Designing an antibody Fv against an Acinetobacter SinR family protein

The target, a SinR family protein from Acinetobacter (possibly a single domain of it): MANYLISYDLIGDKDYEKLFEAIKSIANGYSRPLKSVWIIGHKGEASDIVNALSRYIDNNDKLFVTLVTKDTSWTKTLKDSTREWLKKYIWL

The starting antibody Fv: VH: QITLKESGPTLVKPTQTLTLTCTFSGFSISRRHLSYSWIRQPPGKALEWLASIRSDDDKYYNPSLKSRLTVTKDTSKNQVVLTMTNMDPVDTATYYCARRVRGYFKYWGQGTLVTVSS VL: DIQMTQSPSSLSTSVGDRVTITCRASQDINYMLAWYQQKPGKAPKLLIYDIDDLQSGVASRFSGSGSGTDFTFTISSLQPEDVATYFCQQELTFSPTFGQGTKLEIK

Here is the predicted structure of the unmutated complex.
């Protein structure tokens, strides 16, 4: 089990609801600290996440996934529930 | 330039079936990752989502109305069609089609008022 | 099913005043909230998506804030053309739901 950051650039006026539901469905716990950034727990590798999500985006959309470590920080302007989630699941 | 236009009957009698058509211009409804919705608004009341159909033909229905609703599309005509059975005077509303973007509705038709009365 | 509760139901105020409308979701919807303006006889117009992102062509006097379950829509200085009904909408689920609306008038 590891924690991953998922980030994307979604291009055009498209309905990405299936992408968001797919992110939630593969996650063992998730948080969405920024509008284009998710942090999820996942048992596979970063490439497994990219492969699982690729069907929900177009070829001009951009998807990036990387491992998250305890050396992670954020500003106070994130919402309180997000900051508490990050403290609990990323720093511990 | 993207436009949406609702068409269909403006007067329906109780128990009849309503069929509404939304005609899209400016893009093909077969493009991947698009979603089209029907939303109604009774006079002076809140918007109520009815149904959605995606470009891959997945369909979603308002749970309280799903037994009465069918949404389909005809890609050759660039149209989405709503059928609603067993119409009642409480179903009197302006019916809109809309295109969903990331969860919100950016593109709307002008709406069509459907009156249900004897 | 996510219920959106909006307040007030109506509001009458003066040109130049600050207007505040609130919306509460029955569960955490993160930042996935939109605001619409609707003038009589017209389709809704998207003003704000994702809590605080202004749609292209929308005046800067409109703003949004909040998070989680509690959201606020603000007009910094009311203009005559802002007379309309305003709605919130949760963007989270495949089954979108709308607030009942706030009718805004100038006294």
């Amino acid at each position: 089990m590891a924690n991953y950051l998922i980030s994307y650039d979604l291009i055009g006026d498209k309905d990405y609801e299936k992408l968001f539901e797919a992110i939630k469905s593969i996650a063992n716990g998730y948080s969405r600290p920024l509008k284009s950034v998710w942090i999820i727990g996942h048992k596979g590798e970063a490439s497994d996440i990219v492969n699982a999500l690729s069907r929900y985006i177009d070829n001009n959309d951009k998807l990036f996934v990387t491992l998250v470590t305890k050396d992670t920080s954020w500003t106070k302007t994130l919402k309180d529930s997000t900051r508490e989630w990050l403290k609990k699941y990323i720093w511990l | 330039q993207i436009t949406l236009k609702e068409s269909g009957p403006t007067l329906v009698k109780p128990t009849q079936t309503l069929t509404l058509t939304c005609t899209f211009s400016g893009f093909s409804i077969s493009r991947r990752h698009l979603s089209y919705s029907w939303i109604r608004q009774p006079p002076g009341k809140a918007l109520e989502w009815l149904a959605s159909i995606r470009s891959d033909d997945d369909k979603y229905y308002n749970p309280s109305l799903k037994s009465r609703l069918t949404v389909t599309k005809d890609t050759s005509k660039n149209q989405v069609v709503l059928t609603m059975t067993n119409m009642d005077p409480v179903d009197t509303a302006t019916y809109y089609c809309a295109r969903r973007v990331r969860g919100y509705f950016k593109y709307w038709g002008q709406g069509t008022l459907v009156t249900v009365s004897s | 099913d996510i219920q959106m509760t909006q307040s007030p139901s109506s509001l009458s105020t003066s040109v130049g005043d600050r207007v505040t409308i609130t919306c509460r979701a029955s569960q955490d919807i993160n930042y996935m909230l939109a605001w619409y303006q609707q003038k009589p006889g017209k389709a809704p117009k998207l003003l704000i998506y994702d809590i605080d992102d202004l749609q292209s062509g929308v005046a800067s006097r409109f703003s949004g804030s909040g998070s989680g379950t509690d959201f606020t829509f603000t007009i910094s200085s009311l203009q005559p053309e802002d007379v309309a009904t305003y709605f919130c909408q949760q963007e989270l689920t495949f089954s979108p739901t709308f607030g009942q609306g706030t009718k805004l008038e100038i006294k």

Binder residues carry the prefix H: for the heavy chain or L: for the light chain, and target residues have no prefix. Numbering runs sequentially along each chain and follows no antibody scheme.

The site was rich in charged residues. The heavy chain lay along the loop containing D13, K14 and D15, reaching E17 and K18 in the adjoining helix and D58 in another loop. The light chain met E17 and E21, along with the basic loop residues R32, K35 and K79. All structures and binding outcomes here came from computer prediction, with nothing measured at the bench.

Step 1. The starting design, as the first running best, received D to Y at position H:56, where the aspartate had formed a salt bridge with K18. The variant was a far poorer predicted binder and was dropped. It could not be placed on the target reliably, so its contacts were unknown, although losing the charge pair and adding a bulky ring were both plausible causes.

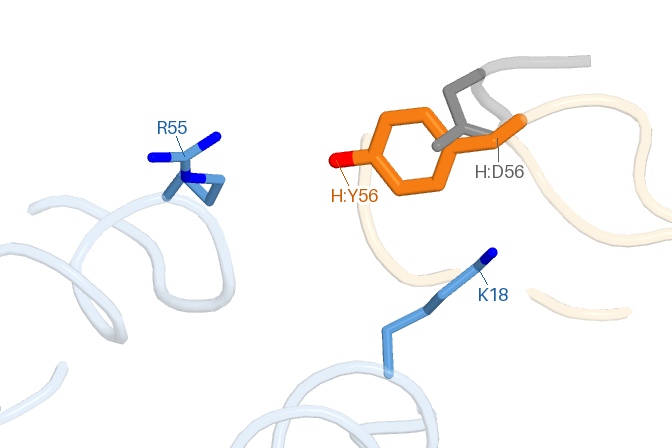
D to Y at position H:56 near K18 and R55, with the old side chain in gray, the new one in orange and target residues in blue. In every panel, a dashed line is a polar contact in that particular model; the text counts only contacts that most of the models share.

Step 2. The mutation E to S at position L:91 replaced a CDR-L3 glutamate that had no consistent contact with the target. This design greatly outperformed the start in silico and became the running best. The serine only grazed E17. Elsewhere, H:R100 settled against E17, L:N30 against R32 and L:Y31 against P33, while L:F94 lost its backbone hydrogen bond to E17. The likely benefit was the removal of a negative charge near E17, since like charges can repel without touching.

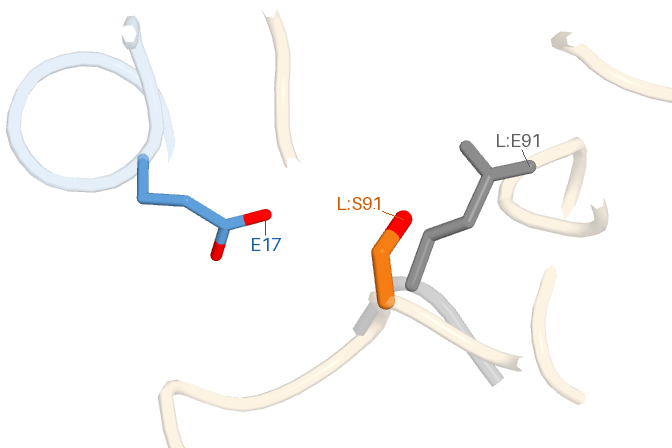
E to S at position L:91, shown with target residue E17.

Step 3. Two mutations came together, R to K at position H:102 and L to Y at position L:92. The CDR-H3 arginine had rested against L10 and Y16 and hydrogen-bonded to the backbone of L10, G12 and K14, while the CDR-L3 leucine had brushed E21 and K24. The pair was predicted to impair binding and was not kept. Lysine lost the G12 bond and the packing against L10, and tyrosine found no lasting partner. Arginine's broad guanidinium group may have suited this loop better, but the two effects could not be separated.

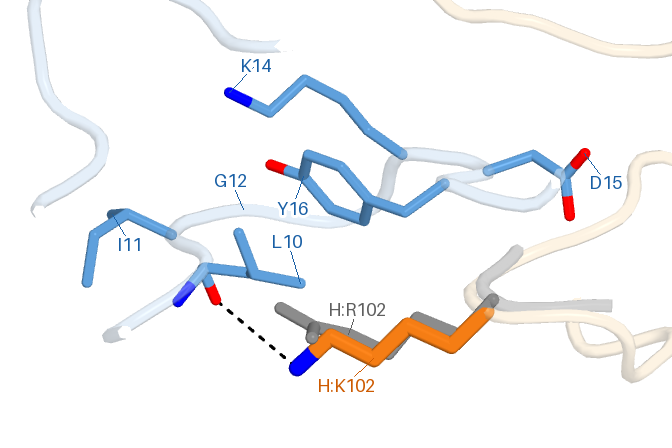
R to K at position H:102, beside the target loop containing L10, G12, K14 and Y16.

Step 4. In CDR-L2, D to E at position L:50 lengthened a residue that lay against K35 and hydrogen-bonded to it through the binder's backbone. The change was predicted to be neutral, and the running best stood. Glutamate kept both interactions, probably because the charge was conserved and a backbone bond depends little on side-chain length.

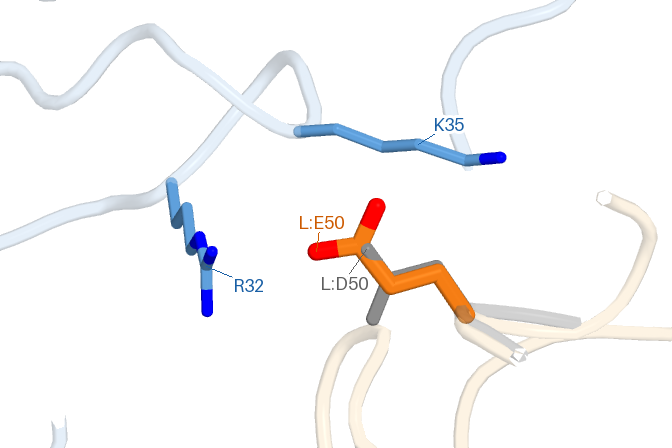
D to E at position L:50, with target residues R32 and K35.

Step 5. The mutation D to Q at position H:58 removed a CDR-H2 carboxylate that had lain against K18 in a salt bridge. The variant underperformed in silico and was set aside. Glutamine made only glancing contact with K18, which suggested that the salt bridge had been lost with little to replace it.

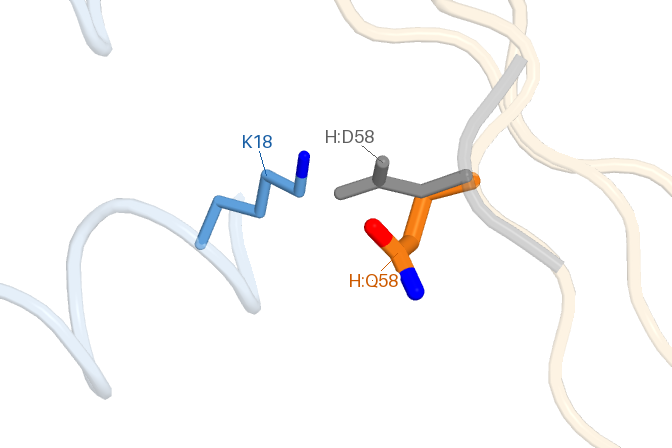
D to Q at position H:58, with target residue K18.

Step 6. Next came D to Q at position L:52, a CDR-L2 residue salt-bridged to K35. The result was a poorer predicted binder, so the aspartate stayed. Glutamine had no stable hold on the target, and contacts shifted elsewhere in both chains. K35 apparently favored an acid here, even with L:D50 and L:D53 nearby.

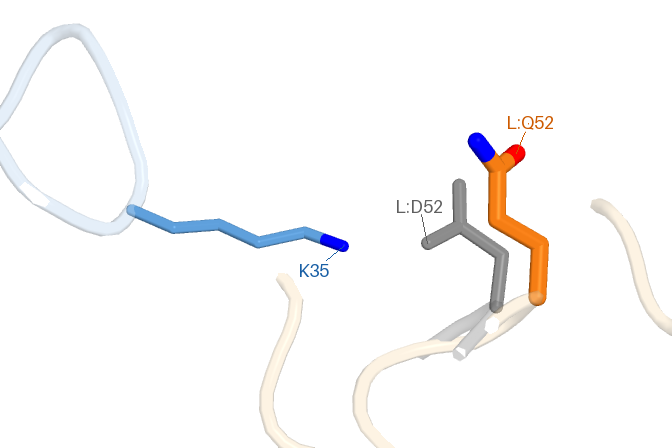
D to Q at position L:52, with target residue K35.

Step 7. In CDR-H1, L to K at position H:34 replaced a leucine that leaned on K14. The mutation was predicted to be strongly deleterious and was discarded. The new lysine still lay against K14, while H:R54 lost its hydrogen bond to the D15 backbone. Leucine can cover the hydrocarbon stem of a lysine, whereas a second positive charge there probably brought repulsion.

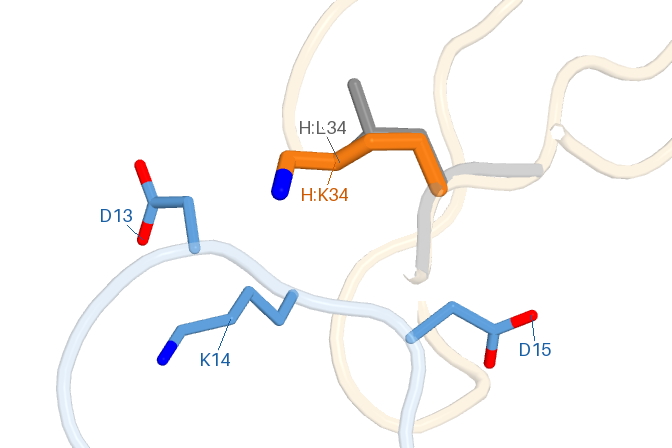
L to K at position H:34, near target residues D13, K14 and D15.

Step 8. The mutation R to W at position H:54 changed a CDR-H2 arginine that had formed a salt bridge with D15 and bonded to its backbone, while lying against the like-charged K18. It was predicted to improve binding and joined the running best. Tryptophan spread across D15, E17 and K18, and H:R100 switched its salt bridge from E17 to D15. The neutral ring plausibly covered this mixed-charge surface without repelling K18.

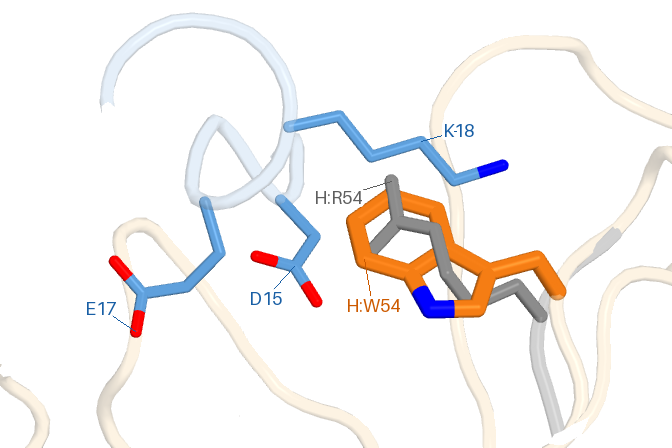
R to W at position H:54, with target residues D15, E17 and K18.

Step 9. Further along CDR-H2, Y to F at position H:60 took the hydroxyl off a residue that only skimmed K18. Predicted binding was essentially unchanged, and tyrosine was retained. Phenylalanine made no persistent contact, consistent with a peripheral position where the hydroxyl mattered little.

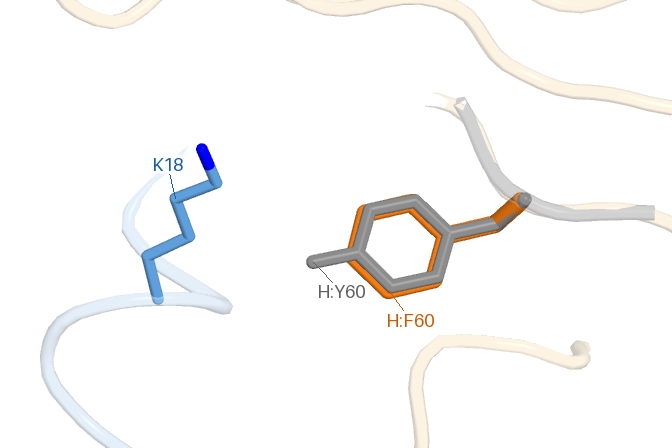
Y to F at position H:60, with target residue K18.

Step 10. In CDR-L1, N to W at position L:30 enlarged a residue that rested on R32. This variant underperformed by a wide margin in silico and went no further. Tryptophan touched both R32 and K79, so the contacts did not explain the loss. The large ring may have been hard to accommodate.

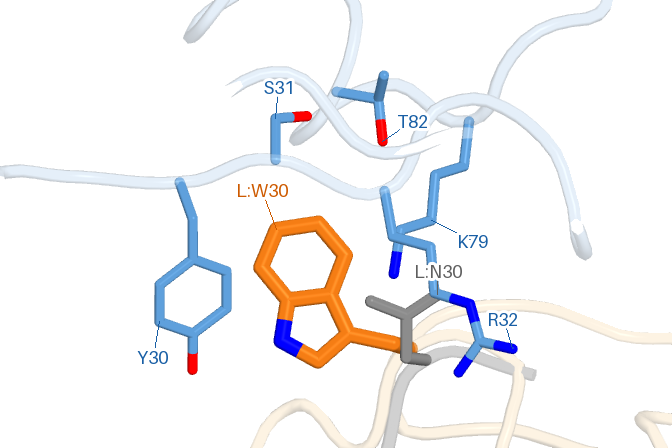
N to W at position L:30, among target residues including R32, K79 and T82.

Step 11. This step combined R to K at position H:100 with L to E at position L:92. The CDR-H3 arginine had been salt-bridged to D15, and the leucine's backbone had hydrogen-bonded to K24. The double mutant was a better predicted binder and became the running best. H:K100 lay against D15 and E17 and formed a salt bridge with E17, L:E92 formed one with K24, and the H:G103 backbone gained a hydrogen bond to D15. Better charge pairing was a likely reason, though neither mutation was tested alone.

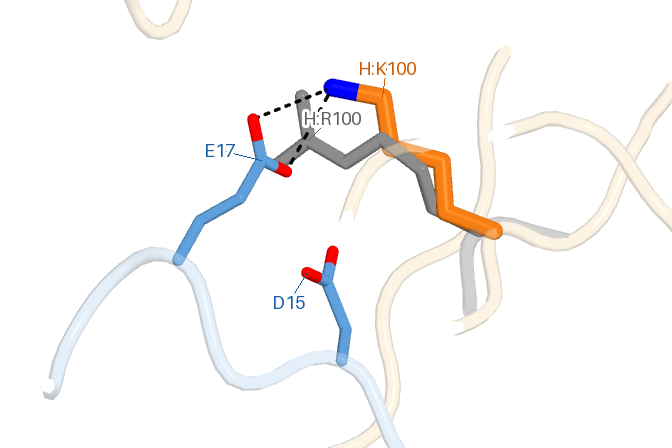
R to K at position H:100, with target residues D15 and E17.

Step 12. The mutation N to D at position L:30 put a charge on a residue that by now only brushed R32 and K79. The variant matched the running best in silico and was not adopted. Aspartate formed a salt bridge with K79, but perhaps added little because L:D28 already paired with that lysine.

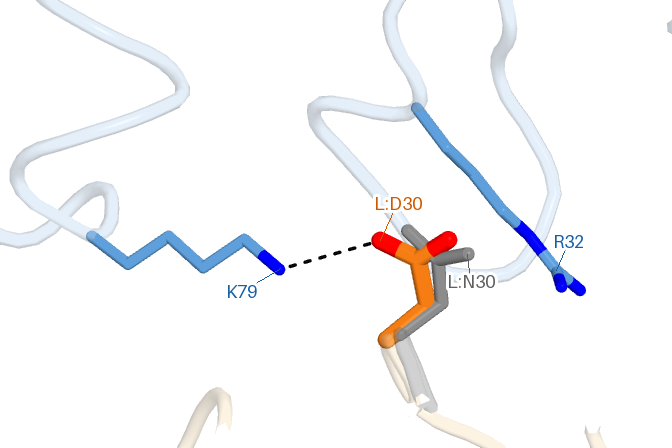
N to D at position L:30, with target residues R32 and K79.

Step 13. The same asparagine, in light contact with R32 and K79, was changed by N to L at position L:30. The effect was predicted to be neutral, leaving the running best in place. Leucine rested against R32. The position seemed to accept medium-sized side chains of differing polarity, which pointed to bulk as tryptophan's problem.

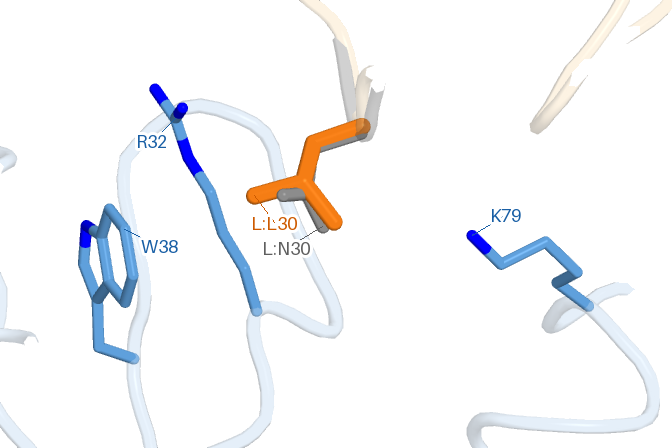
N to L at position L:30, with target residues R32, W38 and K79.

Step 14. In CDR-H3, V to Y at position H:101 replaced a valine that sat against D13. The variant was neither a better nor a poorer predicted binder, and valine stayed. Tyrosine kept that contact and H:R99 gained a salt bridge with D13, but H:H33 lost its hold on I57 and H:K106 its packing against D13. These shifts may have cancelled out.

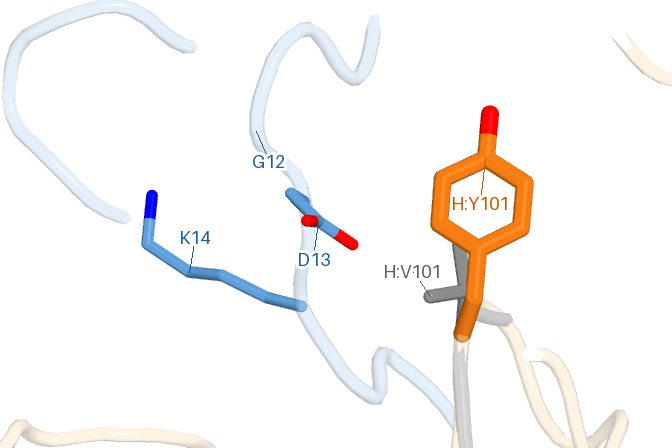
V to Y at position H:101, beside target residues G12, D13 and K14.

Step 15. Here W to Y at position H:54 accompanied Y to F at position L:31. The tryptophan had covered D15, E17 and K18, while the CDR-L1 tyrosine had lain along R32 to K35 and hydrogen-bonded to the backbone of R32 and P33. Together they left predicted binding about the same and were not carried forward. H:Y54 hydrogen-bonded to D15 and E17 and still touched K18, while L:F31 kept the packing without the hydrogen bonds. An aromatic ring may have sufficed at both positions, or a gain at one may have masked a loss at the other.

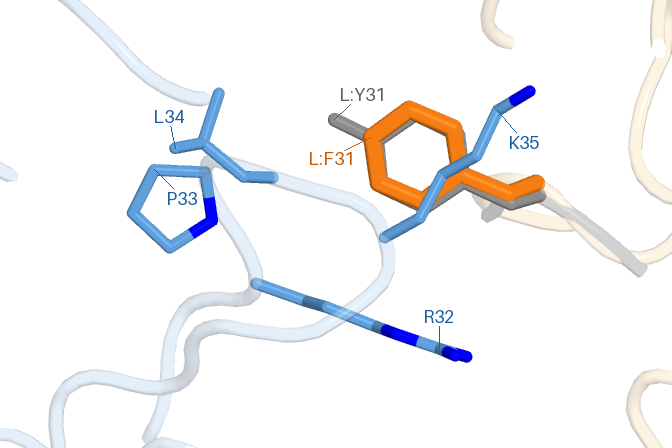
Y to F at position L:31, along target residues R32, P33, L34 and K35.

Step 16. The mutation R to K at position H:32 was paired with D to Q at position H:58. The CDR-H1 arginine had formed a salt bridge with the target's D58 and a hydrogen bond to the R55 backbone, while H:D58 had paired with K18. The combination was predicted to be neutral, and the running best remained. H:K32 made no regular contact, and H:Q58 hydrogen-bonded to K18. That bond, absent in step 5, might have softened the loss of the acid, but the contacts did not explain why losing the arginine was tolerated.

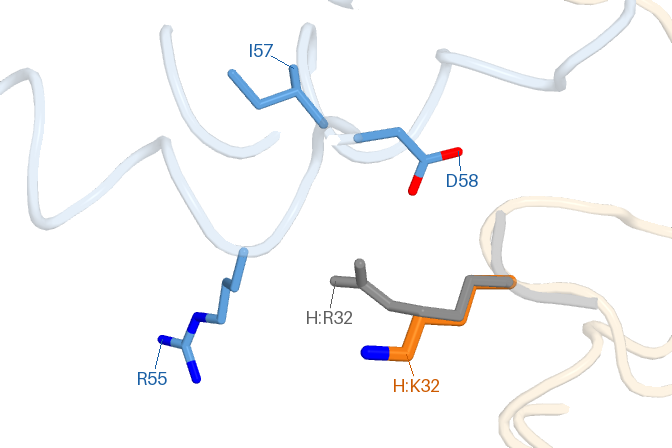
R to K at position H:32, with target residues R55, I57 and D58.

The overall best was the design from step 11, a far better predicted binder than the start, with a confidently modelled interface. It carried E to S at position L:91, R to W at position H:54, R to K at position H:100 and L to E at position L:92.

Its sequence: VH: QITLKESGPTLVKPTQTLTLTCTFSGFSISRRHLSYSWIRQPPGKALEWLASIWSDDDKYYNPSLKSRLTVTKDTSKNQVVLTMTNMDPVDTATYYCARKVRGYFKYWGQGTLVTVSS VL: DIQMTQSPSSLSTSVGDRVTITCRASQDINYMLAWYQQKPGKAPKLLIYDIDDLQSGVASRFSGSGSGTDFTFTISSLQPEDVATYFCQQSETFSPTFGQGTKLEIK

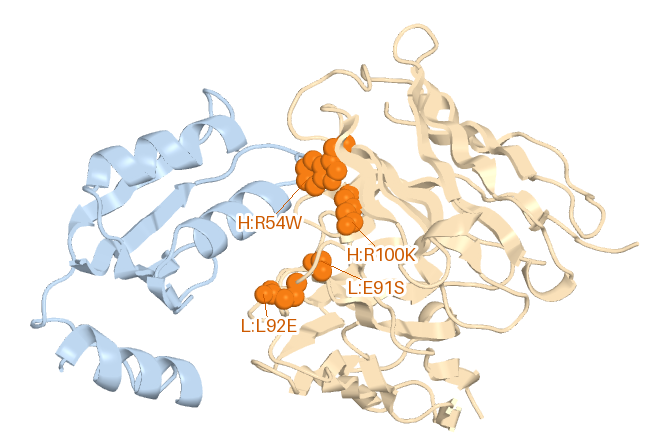
The whole final complex, with the target in pale blue, the binder in pale orange and the side chains that differ from the start as orange spheres.

The predictions favored acids facing the target's lysines: H:D56 and, less consistently, H:D58 at K18, and L:D52 at K35. They also favored nonpolar leucine at H:34 against K14, an aromatic ring at H:54 over D15, E17 and K18, and a small neutral residue at L:91 near E17. H:K100 and L:E92, facing E17 and K24, were favored as a pair. In the modelled interface, H:H33, H:S35 and CDR-H3, including H:R102, held the loop from L10 to Y16, while the ring of L:Y31 covered R32 to K35.

The predictions argued against like charges near K14, E17 or K18, tyrosine at H:56, tryptophan at L:30, and lysine at H:102 combined with tyrosine at L:92. Adding a contact did not reliably improve predicted binding, and the largest predicted gain came from replacing a charged residue that had no firm contact with the target.